The surface this nanobody covered was mostly helical, with a nonpolar patch, a cluster of acidic side chains and a loop near the C-terminus. It belonged to the starvation-inducible DNA-binding protein from Cohnella. All the structures and outcomes here were predicted by computation, and none came from an experiment.

Target sequence: MPKIQNNLNQNLADWSVIYFKLHHFHWYVKGPHFQTLHLKFEELYDFAAISLDEVAERILSIGGKPASTMKEYLSLTKVKEGGDETKDVDMVKAVIDDFILLTNGLNETMELAEEAGDAPTADLLTKQVEALQKHIWMLSATAGINVPTKVKA

Starting nanobody: QVQLVESGGGLVQAGGSLRLACIASGRTSILNIMAWFRQAPGKEREFVAAIWRALGVAYYGESVKGRFTISRDNAKNTVYLQMNRLKPEDTAVYFCAASKKFSLEVGYEEDYNFWGQGTQVTVSS

Predicted starting complex, target first:
Amino acid sequence: MPKIQNNLNQNLADWSVIYFKLHHFHWYVKGPHFQTLHLKFEELYDFAAISLDEVAERILSIGGKPASTMKEYLSLTKVKEGGDETKDVDMVKAVIDDFILLTNGLNETMELAEEAGDAPTADLLTKQVEALQKHIWMLSATAGINVPTKVKA
Amino acid sequence: QVQLVESGGGLVQAGGSLRLACIASGRTSILNIMAWFRQAPGKEREFVAAIWRALGVAYYGESVKGRFTISRDNAKNTVYLQMNRLKPEDTAVYFCAASKKFSLEVGYEEDYNFWGQGTQVTVSS
């Protein structure tokens, strides 16, 4: 149980920092895609708000203590805060990278939950991972990112 | 924990087609990406194709793009590689691989946790 709770708190911290990072992007995006991206970043921070609350409440429901301060989130998170992106496409790429990082963090927690027979945790995180992968696919298409294949040595 | 078994390899004339299958068994719920790699004699293993298991988004190596199609049937825990317009250069052992980790960079063999034994594909002139 502590192992699952520790991982859930990592996931919660990452969600929480992504939530604020998406607000930064929503406020600061400029360029030819402003109208679309201003709305998209809002949609995504609304998604992050719901998702972080689901994780925090799951921690509570299994007897844990969710991280709940900015200091705790910054100390736990693997997500880099925003602020250095200069182009709208760089903001989209940052969100894609953060969603990939979070997807893999959630997958690690799902593996622990399945090993422990914690089906409700695994089910919750499966739904979040599926949604994240859909957003990654759509954002990649929006940014015109060619997904690299590491074909050559 | 997870076993991958390839089938469908064989000998085919240039211009022909083959369909490979990879059946996953065991704890398949942890798999995010499935892929095909190939290795010709004396050469390094080469990325062929990958697919996101959940959404079915597919990626291809440049040498097979437009000729090969990767697909999956999650109900059967199976991934397929349809190989069309085969060339002698496609001759190799084809390996099925699977990763627990999600990534957009799908061509790095070291990122794949599970591997099949391989199936031989031989394309004659």
């Amino acid at each position: 149980m502590p192992k699952i709770q520790n991982n859930l708190n990592q996931n919660l911290a990452d969600w929480s920092v992504i939530y604020f990072k998406l607000h930064h992007f929503h406020w600061y995006v400029k360029g030819p895609h402003f109208q679309t991206l201003h709305l998209k970043f809002e949609e995504l921070y609304d998604f992050a708000a719901i998702s972080l609350d689901e994780v925090a409440e799951r921690i509570l429901s299994i007897g844990g203590k969710p991280a709940s301060t900015m200091k705790e989130y910054l100390s736990l998170t693997k997500v880099k805060e925003g602020g250095d992106e200069t182009k709208d496409v760089d903001m989209v790429k940052a969100v894609i990278d953060d969603f990939i990082l979070l997807t893999n963090g959630l997958n690690e927690t799902m593996e622990l939950a399945e090993e422990a027979g914690d089906a409700p945790t695994a089910d919750l995180l499966t739904k979040q991972v599926e949604a994240l992968q859909k957003h990654i696919w759509m954002l990649s298409a929006t940014a015109g990112i060619n997904v690299p294949t590491k074909v050559k040595a | 924990q997870v076993q991958l078994v390839e089938s469908g390899g064989g000998l085919v004339q240039a211009g022909g087609s083959l369909r490979l299958a990879c059946i996953a068994s065991g704890r398949t719920s942890i798999l995010n990406i499935m892929a095909w790699f190939r290795q010709a004699p004396g050469k390094e293993r080469e990325f062929v194709a990958a697919i996101w298991r959940a959404l079915g988004v597919a990626y291809y190596g440049e040498s097979v793009k437009g000729r090969f199609t990767i697909s999956r049937d999650n109900a059967k825990n199976t991934v397929y590689l349809q190989m069309n317009r085969l060339k002698p250069e496609d001759t190799a052992v084809y390996f099925c691989a699977a990763s627990k980790k999600f990534s957009l960079e799908v061509g790095y063999e070291e990122d794949y946790n599970f591997w099949g034994q391989g199936t031989q594909v031989t394309v004659s002139s």

Numbering runs sequentially along each chain, with no antibody scheme. Each mutant was compared with the parent sequence, meaning the best design up to that point.

S99L changed a CDR3 serine that had no stable contact with the target. The predicted consequence was stronger binding. The leucine made no stable contact either, so the interface did not explain the gain, though an effect on the loop's own conformation was possible. S99L became part of the parent sequence.

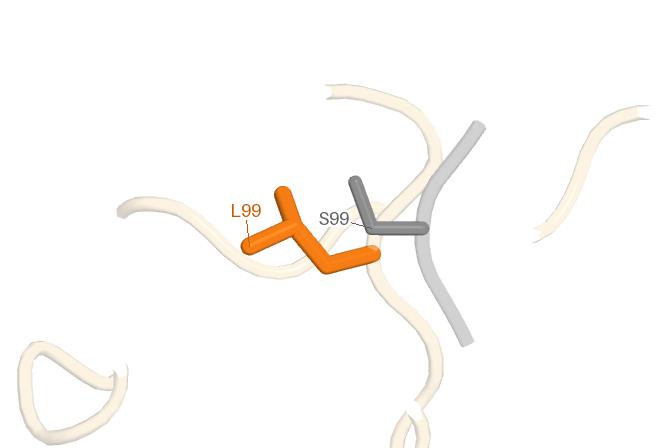
The S99L site, with no target residue near enough to draw; close-ups show the old side chain in gray, the new one in orange and target residues in blue. In every panel, a dashed line is a polar contact in that particular model; a bond that most other predictions lack is treated as absent in the text.

R27S replaced a CDR1 arginine that lay against target Glu111 and Glu115, formed salt bridges with both and hydrogen-bonded to the Glu111 backbone. This substitution hurt predicted binding. Serine held on to nothing on the target, probably because it had neither the reach nor the charge to engage those glutamates. Arg27 stayed.

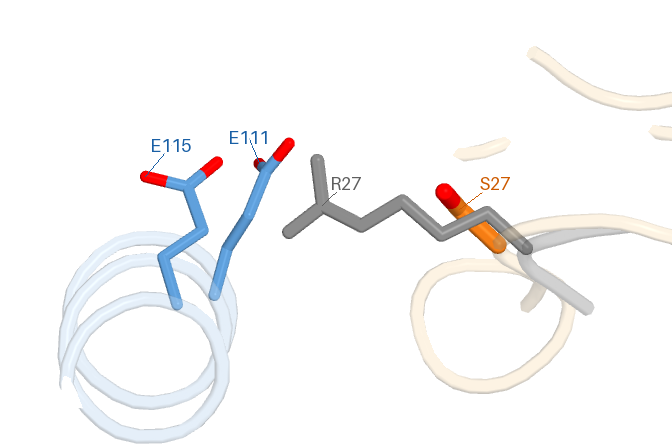
R27S, shown with target Glu111 and Glu115.

S29R, also in CDR1, replaced a serine that hydrogen-bonded to target Glu114. The variant was predicted to bind better. Arginine formed salt bridges with the target's Glu114 and Asp123, hydrogen-bonded to Thr126 and the Ala122 backbone, and lay along Met110, Glu114 and Ala122. A long, positive side chain seemed well suited to this spot, where acidic groups bordered nonpolar surface. The gain came even though binder Arg27 stopped packing against target Glu111, binder Asn32 lost its hydrogen bond to target Asn107, and binder Leu104 left target Ile136. S29R was carried forward.

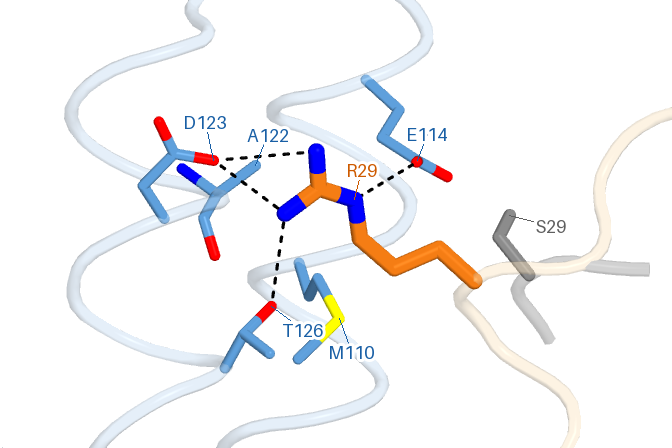
S29R, shown with target Met110, Glu114, Ala122, Asp123 and Thr126.

K100H altered a CDR3 lysine that formed a salt bridge with target Glu111. Modelled binding under this substitution was impaired. Histidine only grazed the target's Asn107 and Glu111, and binder Arg29 lost its hydrogen bond to the backbone of target Ala122. Being shorter than lysine and mostly uncharged at neutral pH, histidine was likely a poor partner for the glutamate. The lysine was kept.

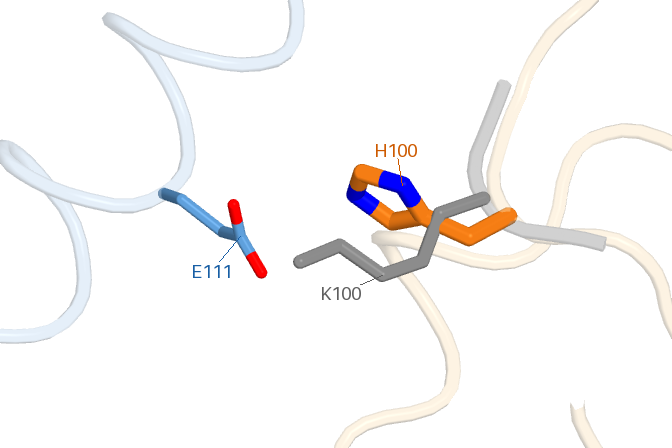
K100H, shown with target Glu111.

R27A returned to binder Arg27, which in this parent sequence rested against target Glu115 and formed a salt bridge with it. The computed result was essentially preserved binding, although alanine had no lasting contact with the target. The contrast with R27S may have reflected the background: with Arg29 in place, Arg27 had already let go of target Glu111 and had less to lose. Serine was not retested, so that remained an inference. The parent sequence was unchanged.

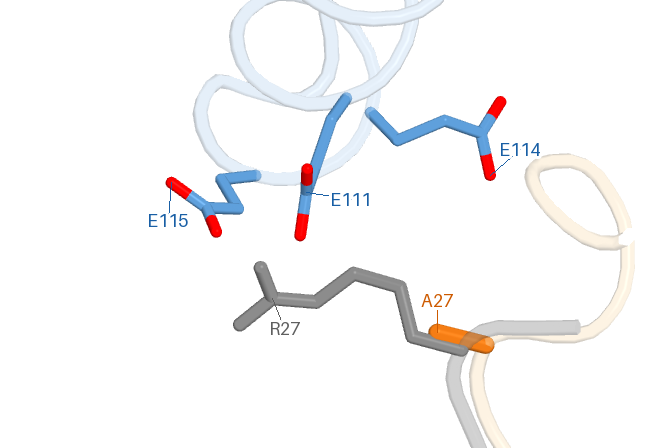
R27A, shown with target Glu111, Glu114 and Glu115.

V57T changed a CDR2 valine that sat against target Trp137. It hurt predicted binding badly. Threonine hardly reached the tryptophan, and new contacts elsewhere did not compensate: binder Trp52 met target Val147, while binder Tyr108 and Glu110 engaged target Lys152 through packing and a salt bridge, respectively. Threonine has nearly the shape of valine, with a hydroxyl in place of a methyl, so the loss suggested that this position needed to be nonpolar. Val57 was retained.

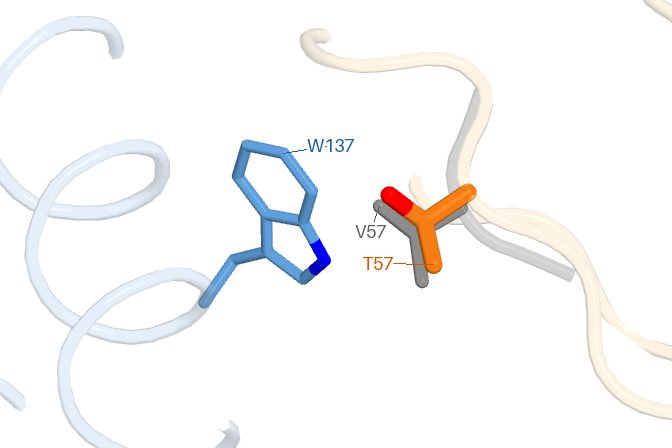
V57T, shown with target Trp137.

F102S replaced the CDR3 phenylalanine whose ring nestled among the target's Ile100, Thr103, Gln133 and Ile136, and whose backbone hydrogen-bonded to Asn104. The variant was predicted to bind far worse. No reliable binding pose emerged, so there were no new contacts to interpret. The ring had probably anchored the nanobody by covering a largely nonpolar patch, which a small polar side chain could not do. Phe102 stayed.

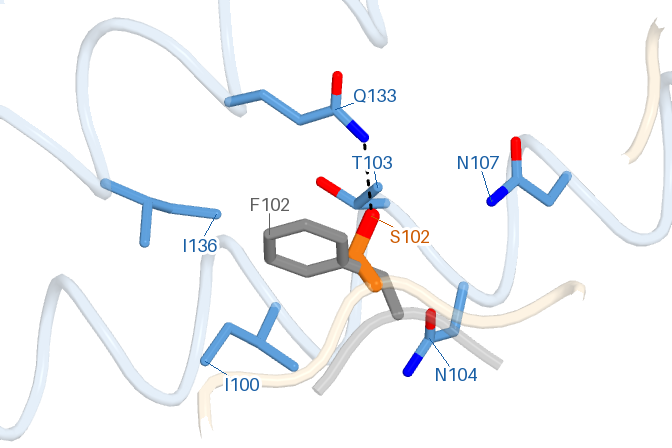
F102S, shown with target Ile100, Thr103, Asn104, Asn107, Gln133 and Ile136.

W52M exchanged a CDR2 tryptophan that leaned on target Gln133 and Trp137. Computed binding was severely impaired. Methionine found no settled contact, although binder Leu55 picked up target Trp137 and binder Leu104 regained target Ile136. Hydrophobicity alone was apparently insufficient here, and the broad, rigid ring probably offered a surface that a flexible chain could not. The tryptophan was kept.

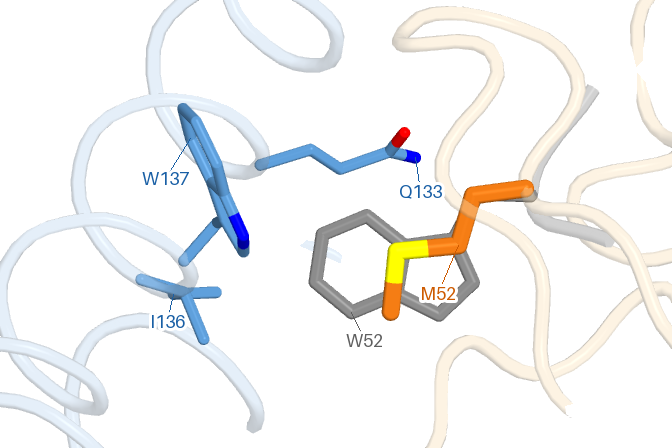
W52M, shown with target Gln133, Ile136 and Trp137.

R27K kept the positive charge of binder Arg27, which still packed against target Glu115 and paired with its carboxylate. The predicted consequence was little change in binding. Lysine only brushed Glu115. Together with R27A, this suggested that the salt bridge contributed little in the Arg29 background. The substitution was not adopted.

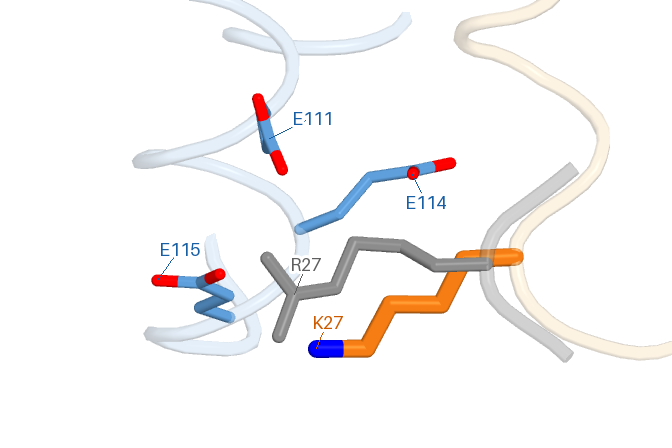
R27K, shown with target Glu111, Glu114 and Glu115.

V57W put a large aromatic residue in place of the binder valine that contacted target Trp137. This was predicted to hurt binding a great deal. The new ring touched the target's Trp137, Val147 and Pro148, but the nanobody's pose shifted. Binder Trp52 traded target Trp137 for Pro148, and binder Tyr59 came off target Val147. The extra bulk seemed to win contacts at its neighbors' expense. Taken with V57T, this pointed to a site that needed a side chain both compact and nonpolar, and valine remained.

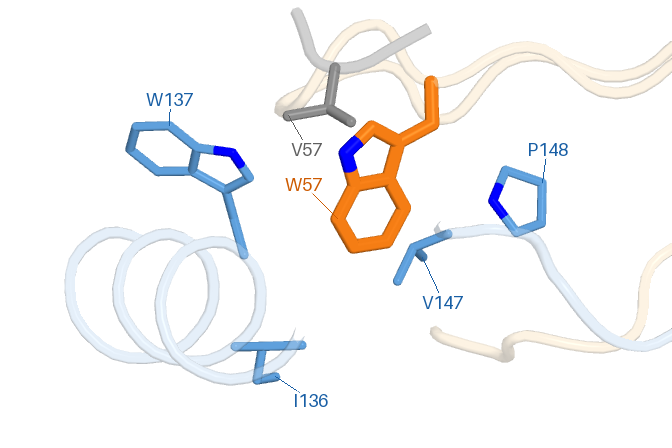
V57W, shown with target Ile136, Trp137, Val147 and Pro148.

A58Q changed the next CDR2 residue, an alanine without a persistent target contact. The variant was predicted to bind about as well as the parent sequence. Glutamine also stayed clear of the target, which probably explained why a longer, polar side chain was tolerated. It was not carried forward.

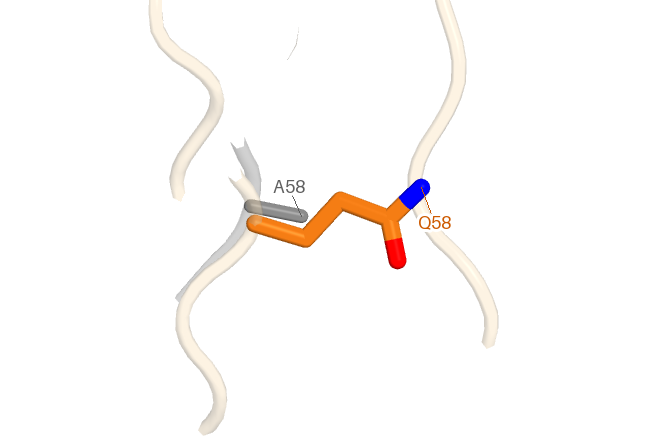
The A58Q site, with no target residue close enough to draw.

N32L replaced a CDR1 asparagine that hydrogen-bonded to target Gln133. Predicted binding was greatly improved. Leucine packed against target Asn107, and its neighbors engaged too: the backbones of binder Ile30 and Lys100 both hydrogen-bonded to Asn107, and Ile30 settled against target Met110. A plausible reading was that leucine seated CDR1 and CDR3 more snugly on the helix, which more than repaid the lost hydrogen bond. N32L joined S29R/S99L in the parent sequence.

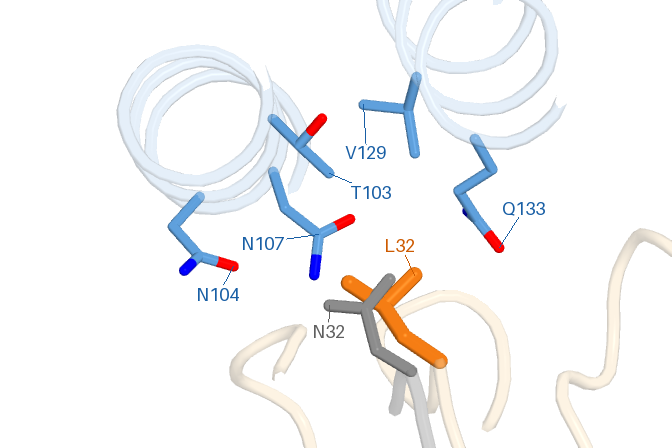
N32L, shown with target Thr103, Asn104, Asn107, Val129 and Gln133.

G107E added a negative charge at a CDR3 glycine that only just touched target Lys150. In the model, the consequence was roughly preserved binding. The glutamate formed no stable contact, so a nearby opposite charge was apparently not enough to produce a salt bridge. The glycine stayed.

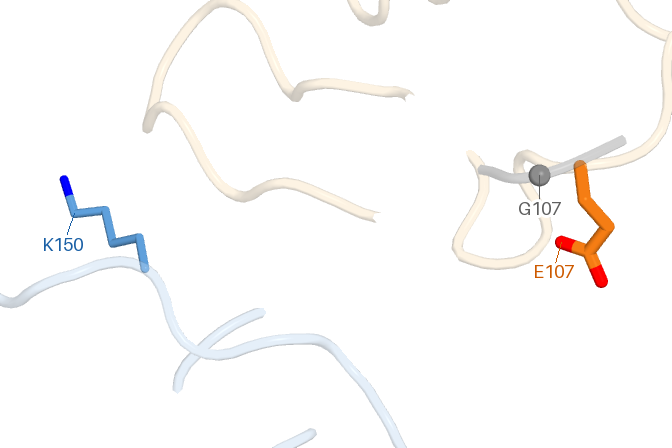
G107E, shown with target Lys150.

Y108A removed the ring of a CDR3 tyrosine that rested on target Lys150. It made no real difference to predicted binding. Alanine had no sustained contact, which suggested that this packing against a flexible lysine in the target's loop was worth little. The parent sequence kept its tyrosine.

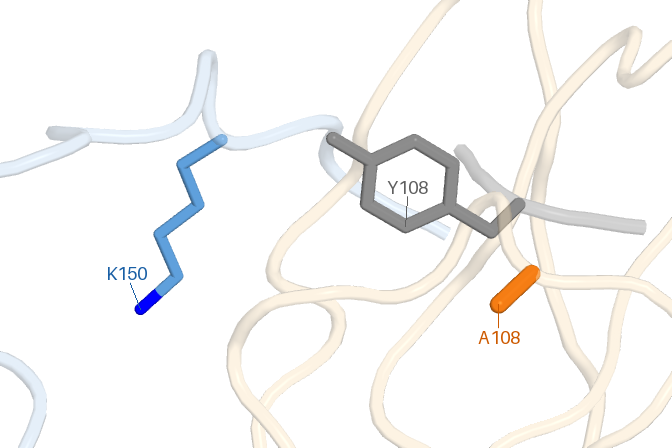
Y108A, shown with target Lys150.

Y59F took the hydroxyl off a CDR2 tyrosine that lay against target Val147. The variant bound about equally well in the prediction. Phenylalanine made no consistent contact, binder Val57 came away from target Trp137, and binder Phe102 lost touch with target Ile100. The contacts did not explain why those losses cost so little. Tyr59 was retained.

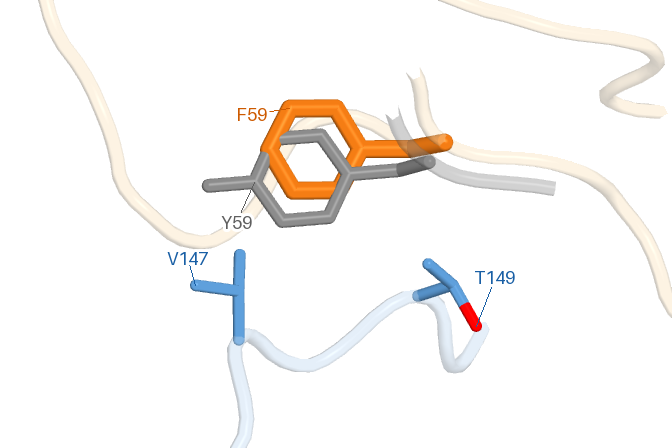
Y59F, shown with target Val147 and Thr149.

L55G removed a CDR2 side chain that packed against target Gln133 and Lys134. Predicted binding was impaired. Glycine made no stable contact, while the backbone of binder Leu32 hydrogen-bonded to target Gln133, binder Trp52 reached target Ile136, and binder Arg53 formed a salt bridge with target Glu130. These gains did not offset the loss, perhaps because leucine had covered the aliphatic parts of the glutamine and lysine, or because glycine loosened the loop. Leu55 stayed.

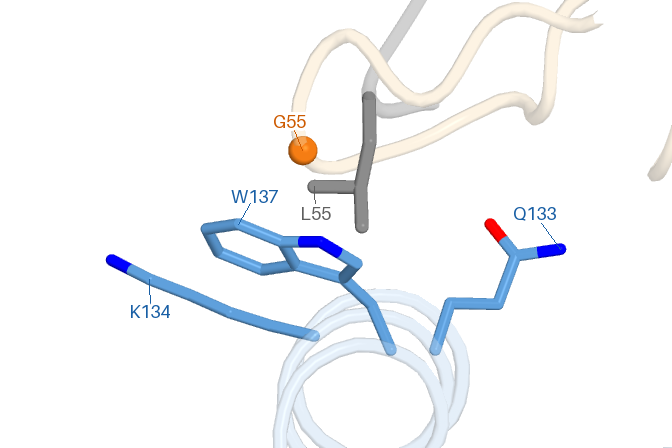
L55G, shown with target Gln133, Lys134 and Trp137.

L32I swapped the binder leucine on target Asn107 for its isomer. The computed consequence was weaker binding. Isoleucine still packed against Asn107, so the contacts gave no clear reason. Its branch point lies closer to the backbone, and that shape may have fitted less well. Leucine was kept.

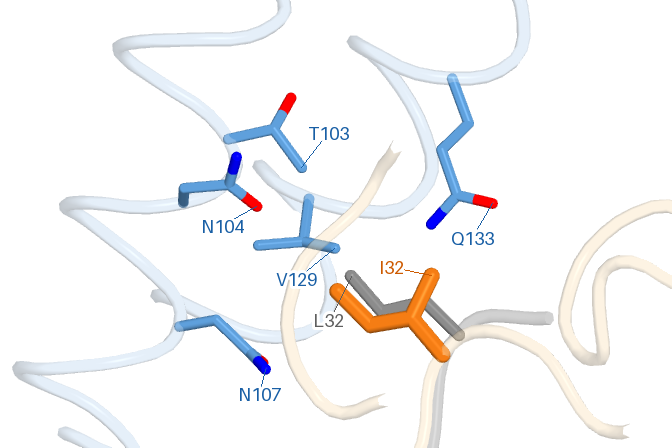
L32I, shown with target Thr103, Asn104, Asn107, Val129 and Gln133.

L32Y placed an aromatic ring at the same binder position, where leucine contacted target Asn107. It hurt modelled binding severely. Tyrosine also touched Asn107, and binder Val106 gained target Val147. However, binder Ile30 lost both its backbone hydrogen bond to target Asn107 and its packing on Met110, and binder Arg29 lost its hydrogen bond to the target's Ala122 backbone. The ring was probably too large to let CDR1 sit close. Leu32 remained.

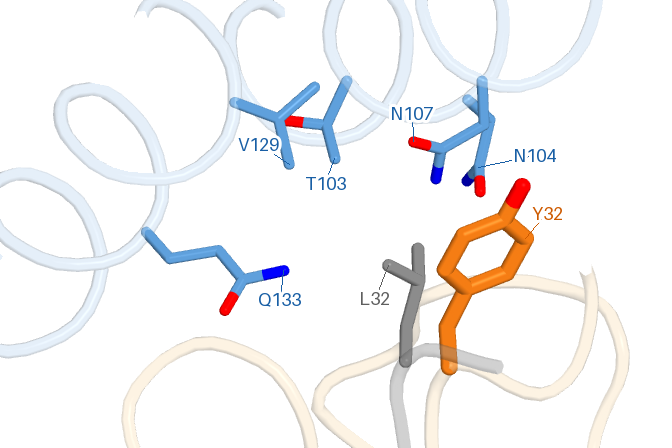
L32Y, shown with target Thr103, Asn104, Asn107, Val129 and Gln133.

The best design overall was S29R/N32L/S99L. It was predicted to bind far better than the starting nanobody, and its interface was modelled with confidence.

Final sequence: QVQLVESGGGLVQAGGSLRLACIASGRTRILLIMAWFRQAPGKEREFVAAIWRALGVAYYGESVKGRFTISRDNAKNTVYLQMNRLKPEDTAVYFCAALKKFSLEVGYEEDYNFWGQGTQVTVSS

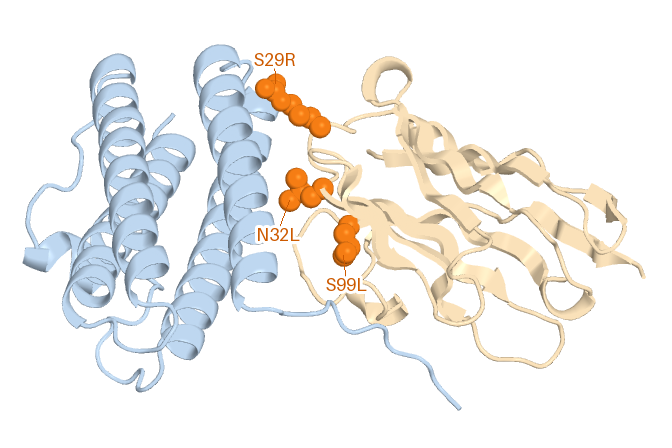
The whole final complex, with the target in pale blue, the binder in pale orange and the side chains that differ from the start as orange spheres.

For this target, the predictions favored a core of well-fitted nonpolar side chains. On the binder, that meant the aromatic Phe102 over the target's Ile100 and Ile136, the broad Trp52 and compact Val57 against target Trp137, and Leu55 across target Gln133 and Lys134. At binder position 32, beside target Asn107, leucine was preferred to asparagine, isoleucine and tyrosine. Leucine was also favored over serine at binder position 99, for reasons the contacts did not reveal.

Around that core, the predictions favored long, positive side chains facing the acidic surface, with binder Arg29 reaching target Asp123 and binder Lys100 paired with target Glu111. Binder positions 58, 59, 107 and 108 tolerated the substitutions tried, as did 27 once Arg29 was present. The changes to avoid were removing the ring at 52 or 102, adding polarity at 57, adding bulk at 32 or 57, stripping the side chain from 55 and giving up the charge at 100. Several of these created new contacts elsewhere and still lowered predicted binding, so preserving the fit of the core appeared to matter more than touching additional surface.